# Designing a nanobody against a CENP-V/GFA domain protein

The target is a CENP-V/GFA domain-containing protein from Sistotremastrum.

Target sequence: MSTPAAAEPASQTYKGHCHCGKFAYEFKHPSLDEYKAMTCNCSICSRKAYVHSKFLPVDDITFTSGSREELSKYIWKNGVVHHLFCPVDGCAVGAYVAPQNAMSINLNNVEDIDIAKVDKFMNNGKDS

Starting nanobody, numbered sequentially: QVQLQESGGGLVQAGGSLRLSCAASGRDDRVNVMGWFRQAPGKEREFVAAVNLRNGYTYNADSVKGRFTISRDNAKNTVSLQMNSLKPEDTAVYYCAAMWLDDRSLGVGYYWGQGTQVTVSS

A model of the two together, with the target as the first chain:
């Protein structure tokens, strides 16, 4: 097995927003041309239709409109994972993991990428 | 494998304090967070507090914010929960947990202790 070479590809800044624009944000992330994004078959992730970025410390995500604290949240099981979404249009923004103070960004909300061309893998979360 | 042993539980009057400790033994390189959960009779287990083992960040559930403080000892194999201003609704079995988040999934893995009873009387 020959991979973990170049585990840290060049990062670039990505911008995302909900459909209505109330929430907009920027973040650095390894190039999405070289990142295999997670999808998940668990019931909440499949209903939200997430394509997850890597989990980022929340301080590495800058809101340029609205704030993370203003997002609606659905707290499922144990209080550990908070699913964050726009209260106006329902767009799923990301999944926050409270003990890590880190979240994924739903890459479907990211500007200037062709989401169909992002490599993806399916995490089996259905039995978790 | 990681094994967790809680201590410090007991009976305390409302307004009082307790300090819980959790000793971890064994090793799992994935573990990057330790924390506390609690479960009252007839309720689901709920998150209380956690500390990130890599950077020291702490996070408290809203219900205990300002009253409970999680910390880790110098040896880094022990995590403590200082519980101040205790209320009857804090009565529960408190579980230590060692946790990890895989940055390629939403899954959270856990090792659990056996729990220690905290009872807060009025």
């Amino acid at each position: 097995m020959s991979t973990p070479a170049a585990a840290e590809p060049a990062s670039q800044t990505y911008k995302g927003h909900c459909h209505c624009g109330k929430f907009a944000y920027e973040f650095k992330h390894p190039s999405l041309d070289e990142y295999k994004a997670m999808t998940c078959n668990c019931s909440i992730c499949s209903r939200k239709a997430y394509v997850h970025s890597k989990f980022l410390p929340v301080d590495d995500i800058t809101f340029t409109s609205g704030s993370r604290e203003e997002l609606s949240k659905y707290i499922w099981k144990n209080g550990v994972v908070h699913h964050l979404f726009c209260p106006v249009d329902g767009c799923a923004v990301g999944a926050y993991v409270a003990p890590q103070n880190a979240m994924s960004i739903n890459l479907n909300n990211v500007e200037d990428i062709d989401i169909a061309k992002v490599d993806k893998f399916m995490n089996n979360g259905k039995d978790s | 494998q990681v094994q967790l042993q809680e201590s410090g539980g007991g009976l305390v009057q409302a307004g009082g304090s307790l300090r819980l400790s959790c000793a971890a033994s064994g090793r799992d390189d994935r573990v990057n967070v330790m924390g506390w959960f609690r479960q009252a009779p007839g309720k689901e287990r709920e998150f209380v507090a956690a500390v990130n083992l890599r950077n020291g960040y702490t996070y408290n559930a809203d219900s205990v914010k300002g009253r409970f403080t999680i910390s880790r000892d110098n040896a880094k194999n022990t995590v403590s929960l200082q519980m101040n201003s205790l209320k009857p609704e804090d009565t529960a079995v408190y579980y230590c947990a060692a946790m990890w988040l895989d940055d390629r999934s939403l899954g959270v893995g856990y090792y659990w202790g056996q729990g220690t009873q905290v009872t807060v009387s009025s």

None of these binders has been made or assayed, so every structure and outcome is a computed prediction.

## Candidate 1

Q: The starting design is the first template, meaning the best binder so far. Its CDR2 residue Y57 rests against target N101. What does Y to W at position 57 do?

A: Predicted binding is essentially unchanged, and the template stays. The larger ring lies against the same asparagine and finds no new partner.

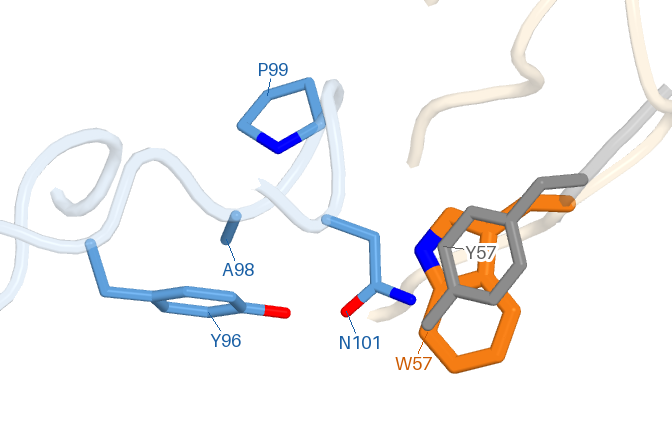
Y to W at position 57 near target P99 and N101, with the old side chain gray, the new one orange and target residues blue. Each close-up shows one of several predicted models, with close polar atoms joined by dashes; the text counts only contacts that most of the models share.

## Candidate 2

Q: In CDR3, S105 only grazes target M38, F55 and N123. How does S to V at position 105 fare?

A: Predicted affinity rises, and this becomes the template. V105 packs against target M38, F121 and N123, while binder L106 gains target V81. A nonpolar side chain probably suits the methionine and phenylalanine better than a hydroxyl does.

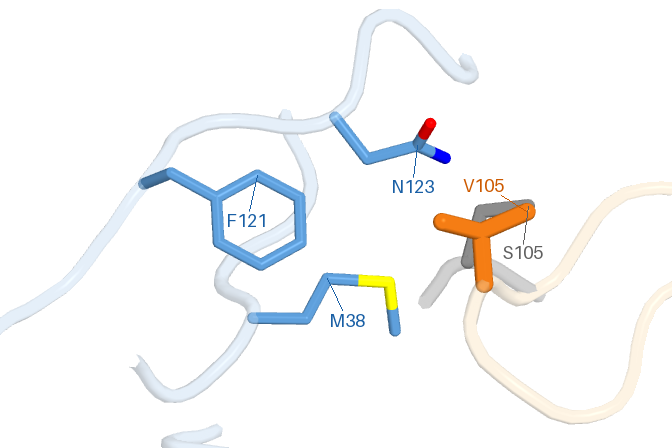
S to V at position 105, with target M38, F121 and N123.

## Candidate 3

Q: N32 in CDR1 makes only faint contact with target Q100 in this template. What follows from N to S at position 32?

A: The mutation is predicted to weaken binding and is dropped. Serine hydrogen-bonds to Q100 and binder M99 gains target P99, but binder F37 and L106 lose target N78 and A95, respectively. The losses may outweigh the gains.

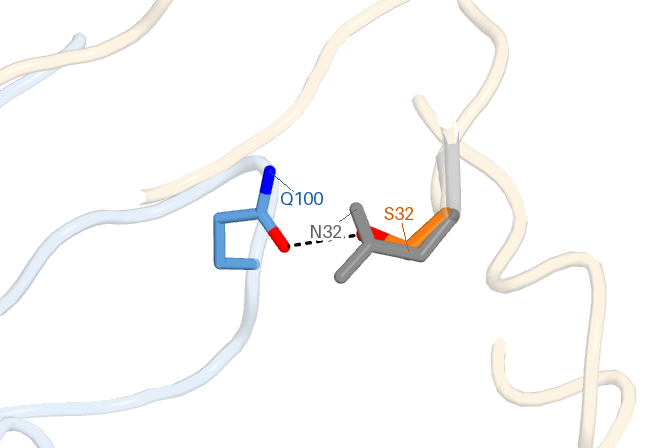
N to S at position 32 beside target Q100, with the old binder laid onto the new pose.

## Candidate 4

Q: CDR3 residue Y110 brushes the target loop at N78 and V80. What about Y to L at position 110?

A: The predicted effect is neutral, so tyrosine stays. Leucine packs on V80 and the pose shifts. Several framework contacts form while others disappear, including the backbone hydrogen bond between binder F47 and target N78. These changes seem to cancel.

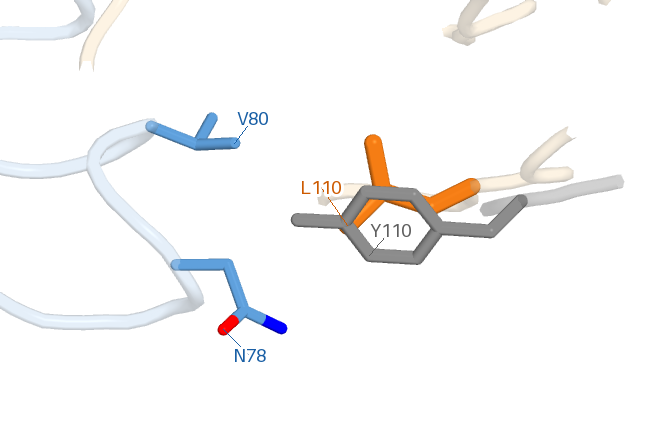
Y to L at position 110, with target N78 and V80.

## Candidate 5

Q: R104 in CDR3 lies at the edge of target M38. How does R to M at position 104 compare?

A: This candidate is a poorer predicted binder and is set aside. Methionine only skims target M38, F55 and F121, so it may give up arginine's charge without gaining firm packing.

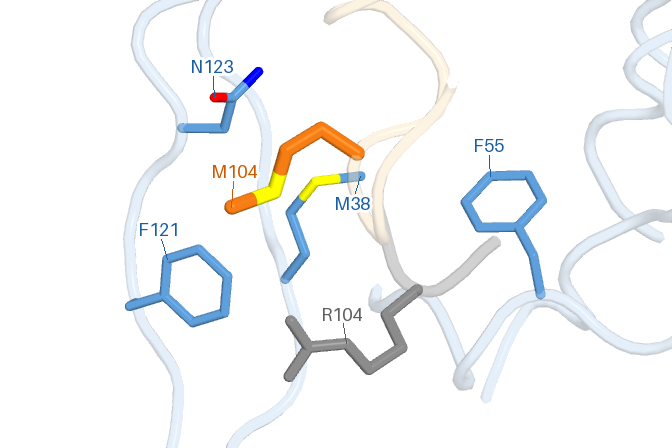
R to M at position 104 near target M38, F55 and F121, with the old binder laid onto the new pose.

## Candidate 6

Q: Binder Y57 now contacts both P99 and N101 of the target. What happens with Y to F at position 57?

A: Predicted affinity falls, and Y57 remains. Phenylalanine keeps N101 but loses P99. A ring with no polar group may be a poorer neighbour for the asparagine, and it also has less reach.

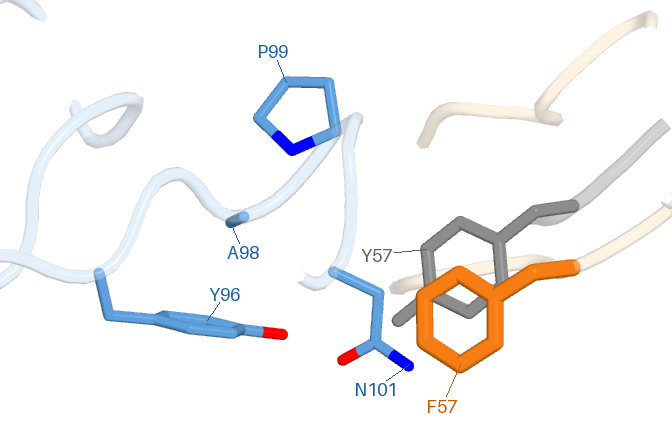
Y to F at position 57, with target P99 and N101.

## Candidate 7

Q: L106 in CDR3 sits against the target's nonpolar F55, V81 and A95. Does L to I at position 106 matter?

A: The predicted effect is negative, so leucine is kept. Isoleucine holds F55 and gains M38 but leaves V81 and A95, and binder F37 loses target N78. Branching nearer the backbone may make this patch harder to cover.

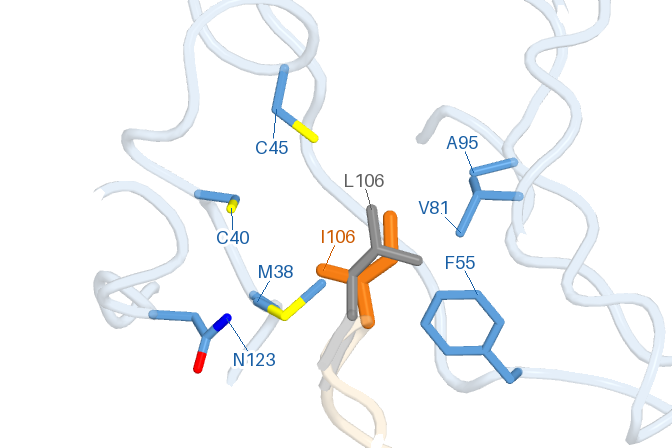
L to I at position 106, with target M38, F55, V81 and A95.

## Candidate 8

Q: A50 in CDR2 touches P99, in a target helix. What comes of A to V at position 50?

A: The candidate is predicted to bind more weakly and is not kept. Valine still meets P99, but binder F47 no longer does. The extra bulk probably crowds the space around the proline.

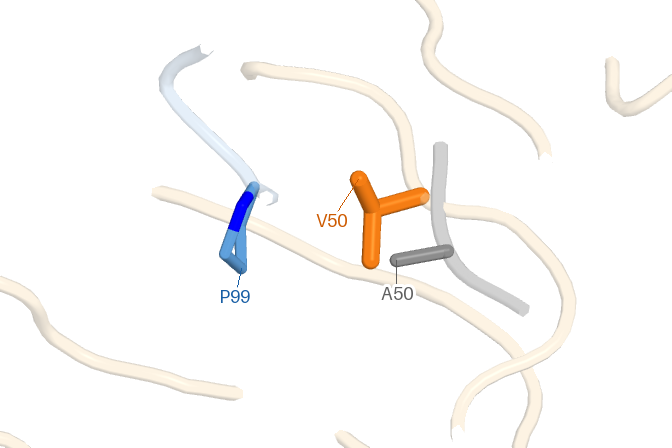
A to V at position 50, with target P99.

## Candidate 9

Q: Binder L106 still covers target F55, V81 and A95. How does L to V at position 106 do?

A: Predicted affinity drops, leaving the template as it is. Valine contacts M38, F55 and V81 but misses A95, perhaps because it is shorter. Binder M99 gains target P99, while binder V105 loses target N123.

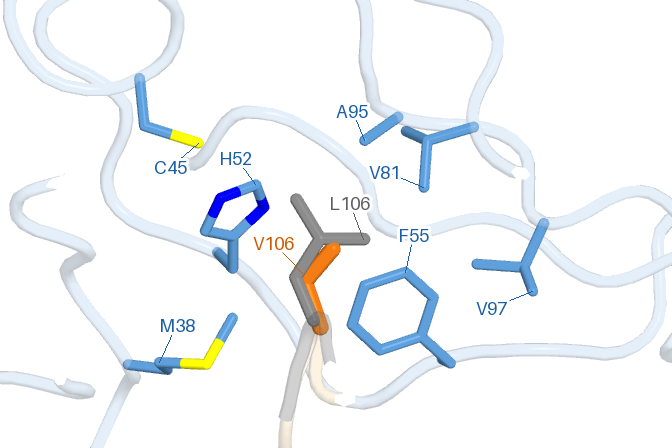
L to V at position 106, with target M38, F55, V81 and A95.

## Candidate 10

Q: Binder N32 remains only lightly in touch with target Q100. What is the effect of N to D at position 32?

A: The mutation is predicted to strengthen binding and joins V105 in the template. Aspartate hydrogen-bonds to Q100, and binder Y59 and M99 gain target Y96 and P99, respectively. Binder F37 loses target N78, and V105 loosens from target M38 and F121. Serine also bonded to Q100, so the advantage may lie in the carboxylate's charge or reach.

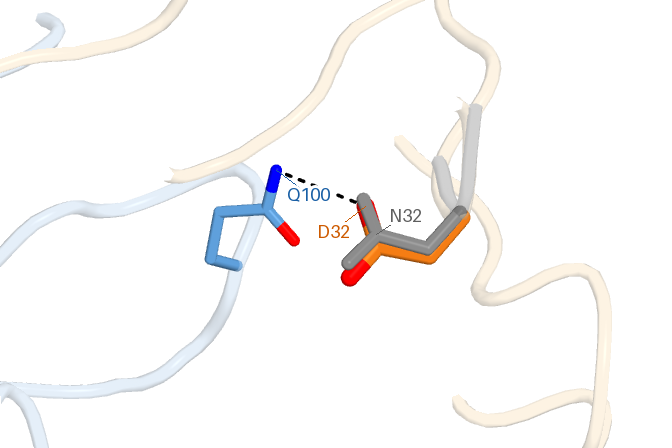
N to D at position 32 beside target Q100, with the old binder laid onto the new pose.

## Candidate 11

Q: Binder V105 now just skims target M38, F55 and N123. What does V to R at position 105 bring?

A: Predicted affinity holds about level, and valine stays. Arginine makes the same light contacts, suggesting room here for a long side chain whose carbon stem can stand in for valine.

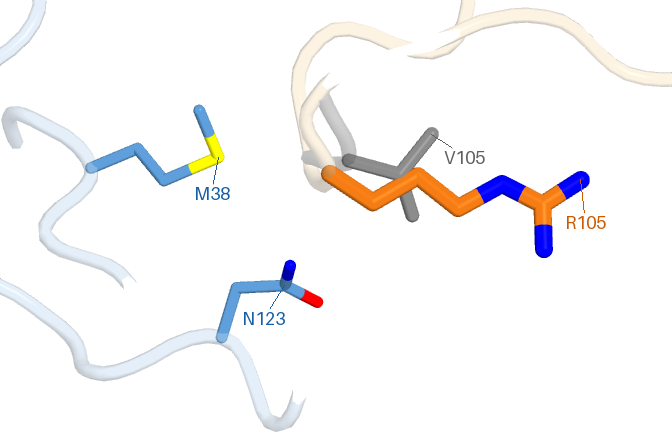
V to R at position 105, with target M38 and N123.

## Candidate 12

Q: Starting from those same light contacts of binder V105, what does V to G at position 105 do?

A: The result is a poorer predicted binder, which is discarded. Glycine grazes target M38 and F55 but not N123. Like the original serine, it may offer too little surface, and it could also loosen CDR3.

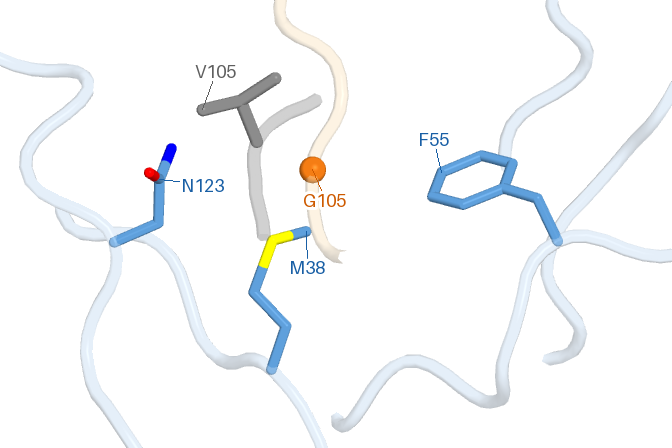
V to G at position 105, with target M38, F55 and N123.

## Candidate 13

Q: Y59 in CDR2 lies against target Y96 and A98. How does Y to H at position 59 turn out?

A: The predicted effect is negative, and Y59 is retained. Histidine keeps both contacts, hydrogen-bonds to Y96 and reaches target N101. However, binder Y57 loses its packing and hydrogen bond with N101, which may cost more than histidine adds.

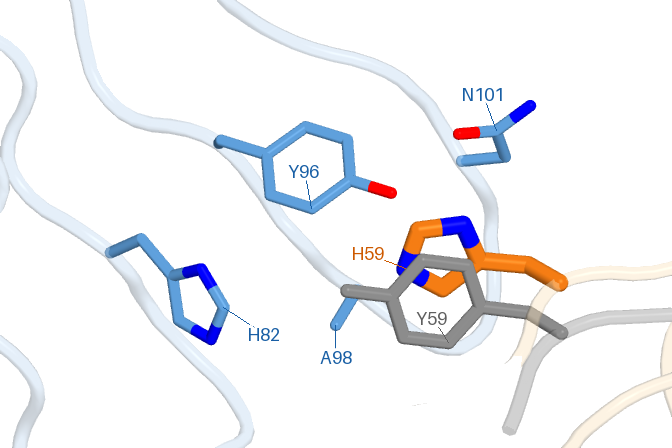
Y to H at position 59, with target Y96, A98 and N101.

## Candidate 14

Q: V108 in CDR3 is in marginal contact with target V80, V97 and Q100. What about V to H at position 108?

A: Predicted binding hardly moves, so the template stands. Histidine hydrogen-bonds to Q100, binder F47 gains target V80, and binder V105 regains target M38 and F121. The contacts do not explain the lack of benefit.

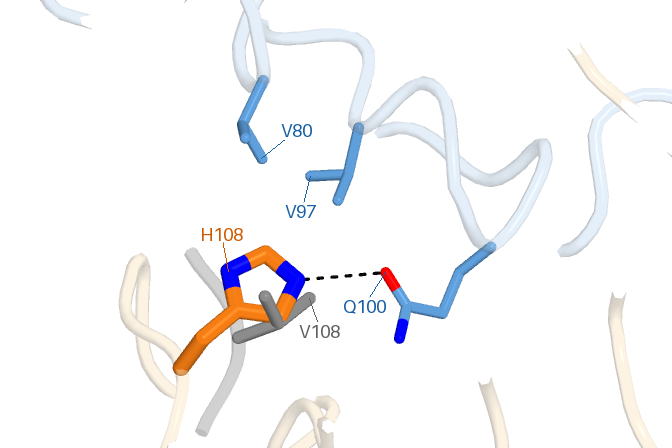
V to H at position 108, with target V80, V97 and Q100.

## Candidate 15

Q: Binder A50 still rests on target P99. What follows from A to W at position 50?

A: Predicted affinity falls sharply, and alanine stays. The candidate has no reliable modelled placement on the target, so its contacts are unknown. Together with the valine result, this suggests there is little spare room beside P99.

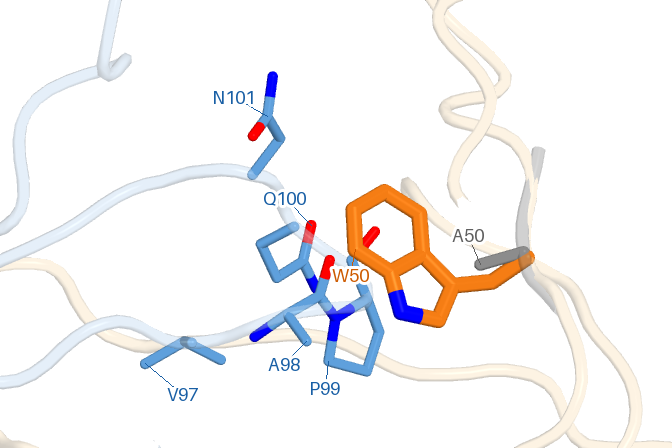
A to W at position 50 near target P99 and its neighbours, with the variant laid onto the earlier pose.

## Candidate 16

Q: In the template carrying D32, binder L106 contacts target M38, F55 and V81. How does L to I at position 106 fare here?

A: This time the predicted effect is neutral, and leucine remains. Isoleucine keeps all three contacts and adds target H52. In candidate 7 it gave up V81 and A95, so its fit probably depends on how the loop is seated.

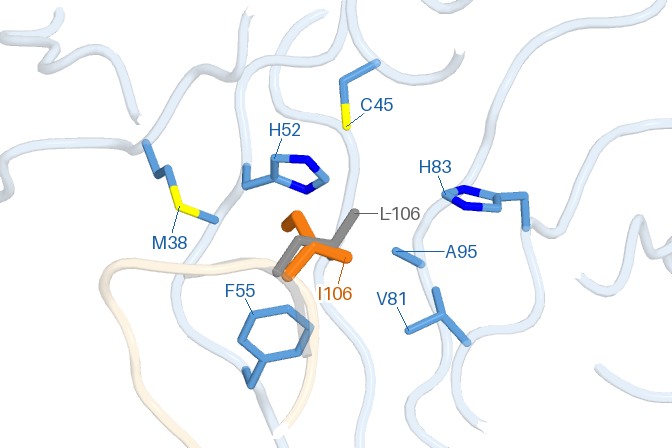
L to I at position 106, with target M38, H52, F55 and V81.

## Candidate 17

Q: D103 in CDR3 packs against target K54 and hydrogen-bonds to the backbone of target F55. What happens with D to A at position 103?

A: The mutation is predicted to weaken binding and is left out. Alanine has no lasting contact with the target, and binder Y59 loses target Y96. New hydrogen bonds from binder E44 and the R45 backbone to target N78 apparently cannot replace a carboxylate anchored beside a lysine.

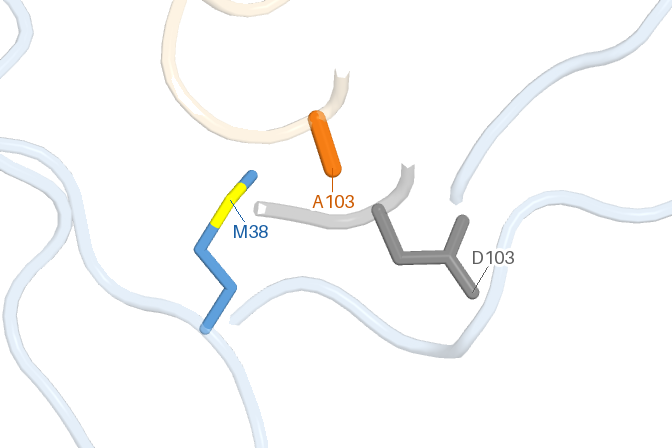
D to A at position 103 with target M38, the old binder laid onto the new pose.

## Candidate 18

Q: Binder Y57 now both packs against and hydrogen-bonds to target N101. What does Y to W at position 57 do in this setting?

A: The candidate is predicted to bind more tightly and becomes the template. Tryptophan packs on N101 without the hydrogen bond, and binder Y59 loses target Y96, so the contacts do not account for the gain. The same mutation made no difference in candidate 1, which suggests that its value depends on V105, D32 or both.

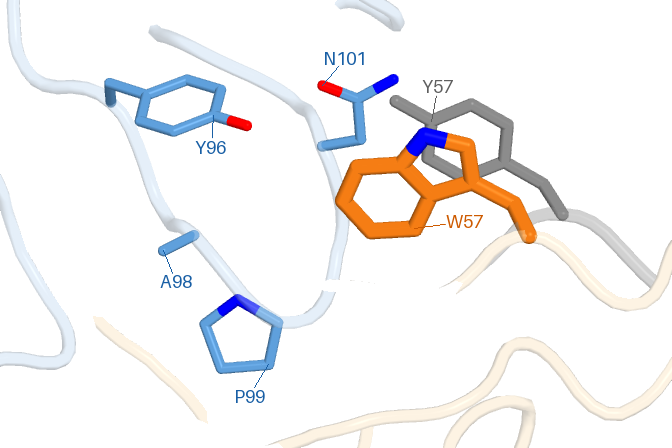
Y to W at position 57, with target Y96, A98, P99 and N101.

## What the predictions favor

The best design is candidate 18, carrying D32, W57 and V105. It is a far better predicted binder than the start, and its interface is modelled with confidence.

Final sequence: QVQLQESGGGLVQAGGSLRLSCAASGRDDRVDVMGWFRQAPGKEREFVAAVNLRNGWTYNADSVKGRFTISRDNAKNTVSLQMNSLKPEDTAVYYCAAMWLDDRVLGVGYYWGQGTQVTVSS

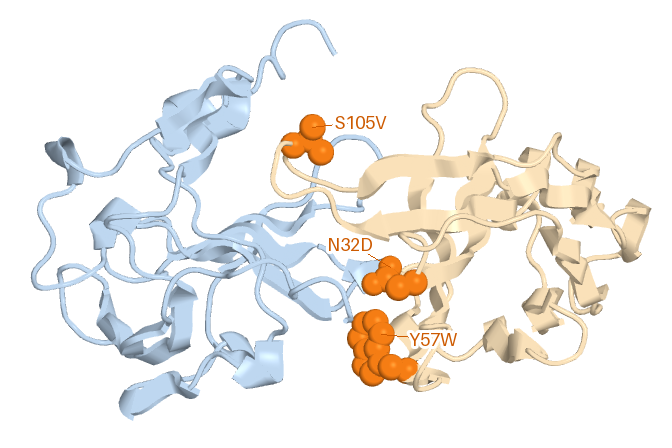
The final complex, with the target pale blue, the binder pale orange and the mutated side chains as orange spheres.

Around the target's short helix, the predictions favor close nonpolar packing on P99, supplied by binder V33, F47, A50 and M99. Binder position 50 should stay small. Aspartate is preferred at binder position 32, facing target Q100, and tyrosine at 59, against target A98. Beside target N101, binder position 57 favors tryptophan in the final setting, with tyrosine ahead of phenylalanine earlier.

Binder L101 and L106 cover the nonpolar surface formed by target M38, F55, V81 and V97. Leucine is the most dependable choice at 106, and 105 favors valine or arginine over serine or glycine. The predictions also favor keeping binder R104 near target F121, and binder D103 against target K54 and the F55 backbone. At the target's loop, binder F37 packs on V80, while the binder's F47 backbone and Y110 hydrogen-bond to N78.

The changes to avoid are added bulk at binder position 50, loss of the charged side chains at 103 and 104, and shortening at 105 or 106. An extra hydrogen bond is no guarantee of higher predicted affinity, especially when it comes with lost contacts elsewhere.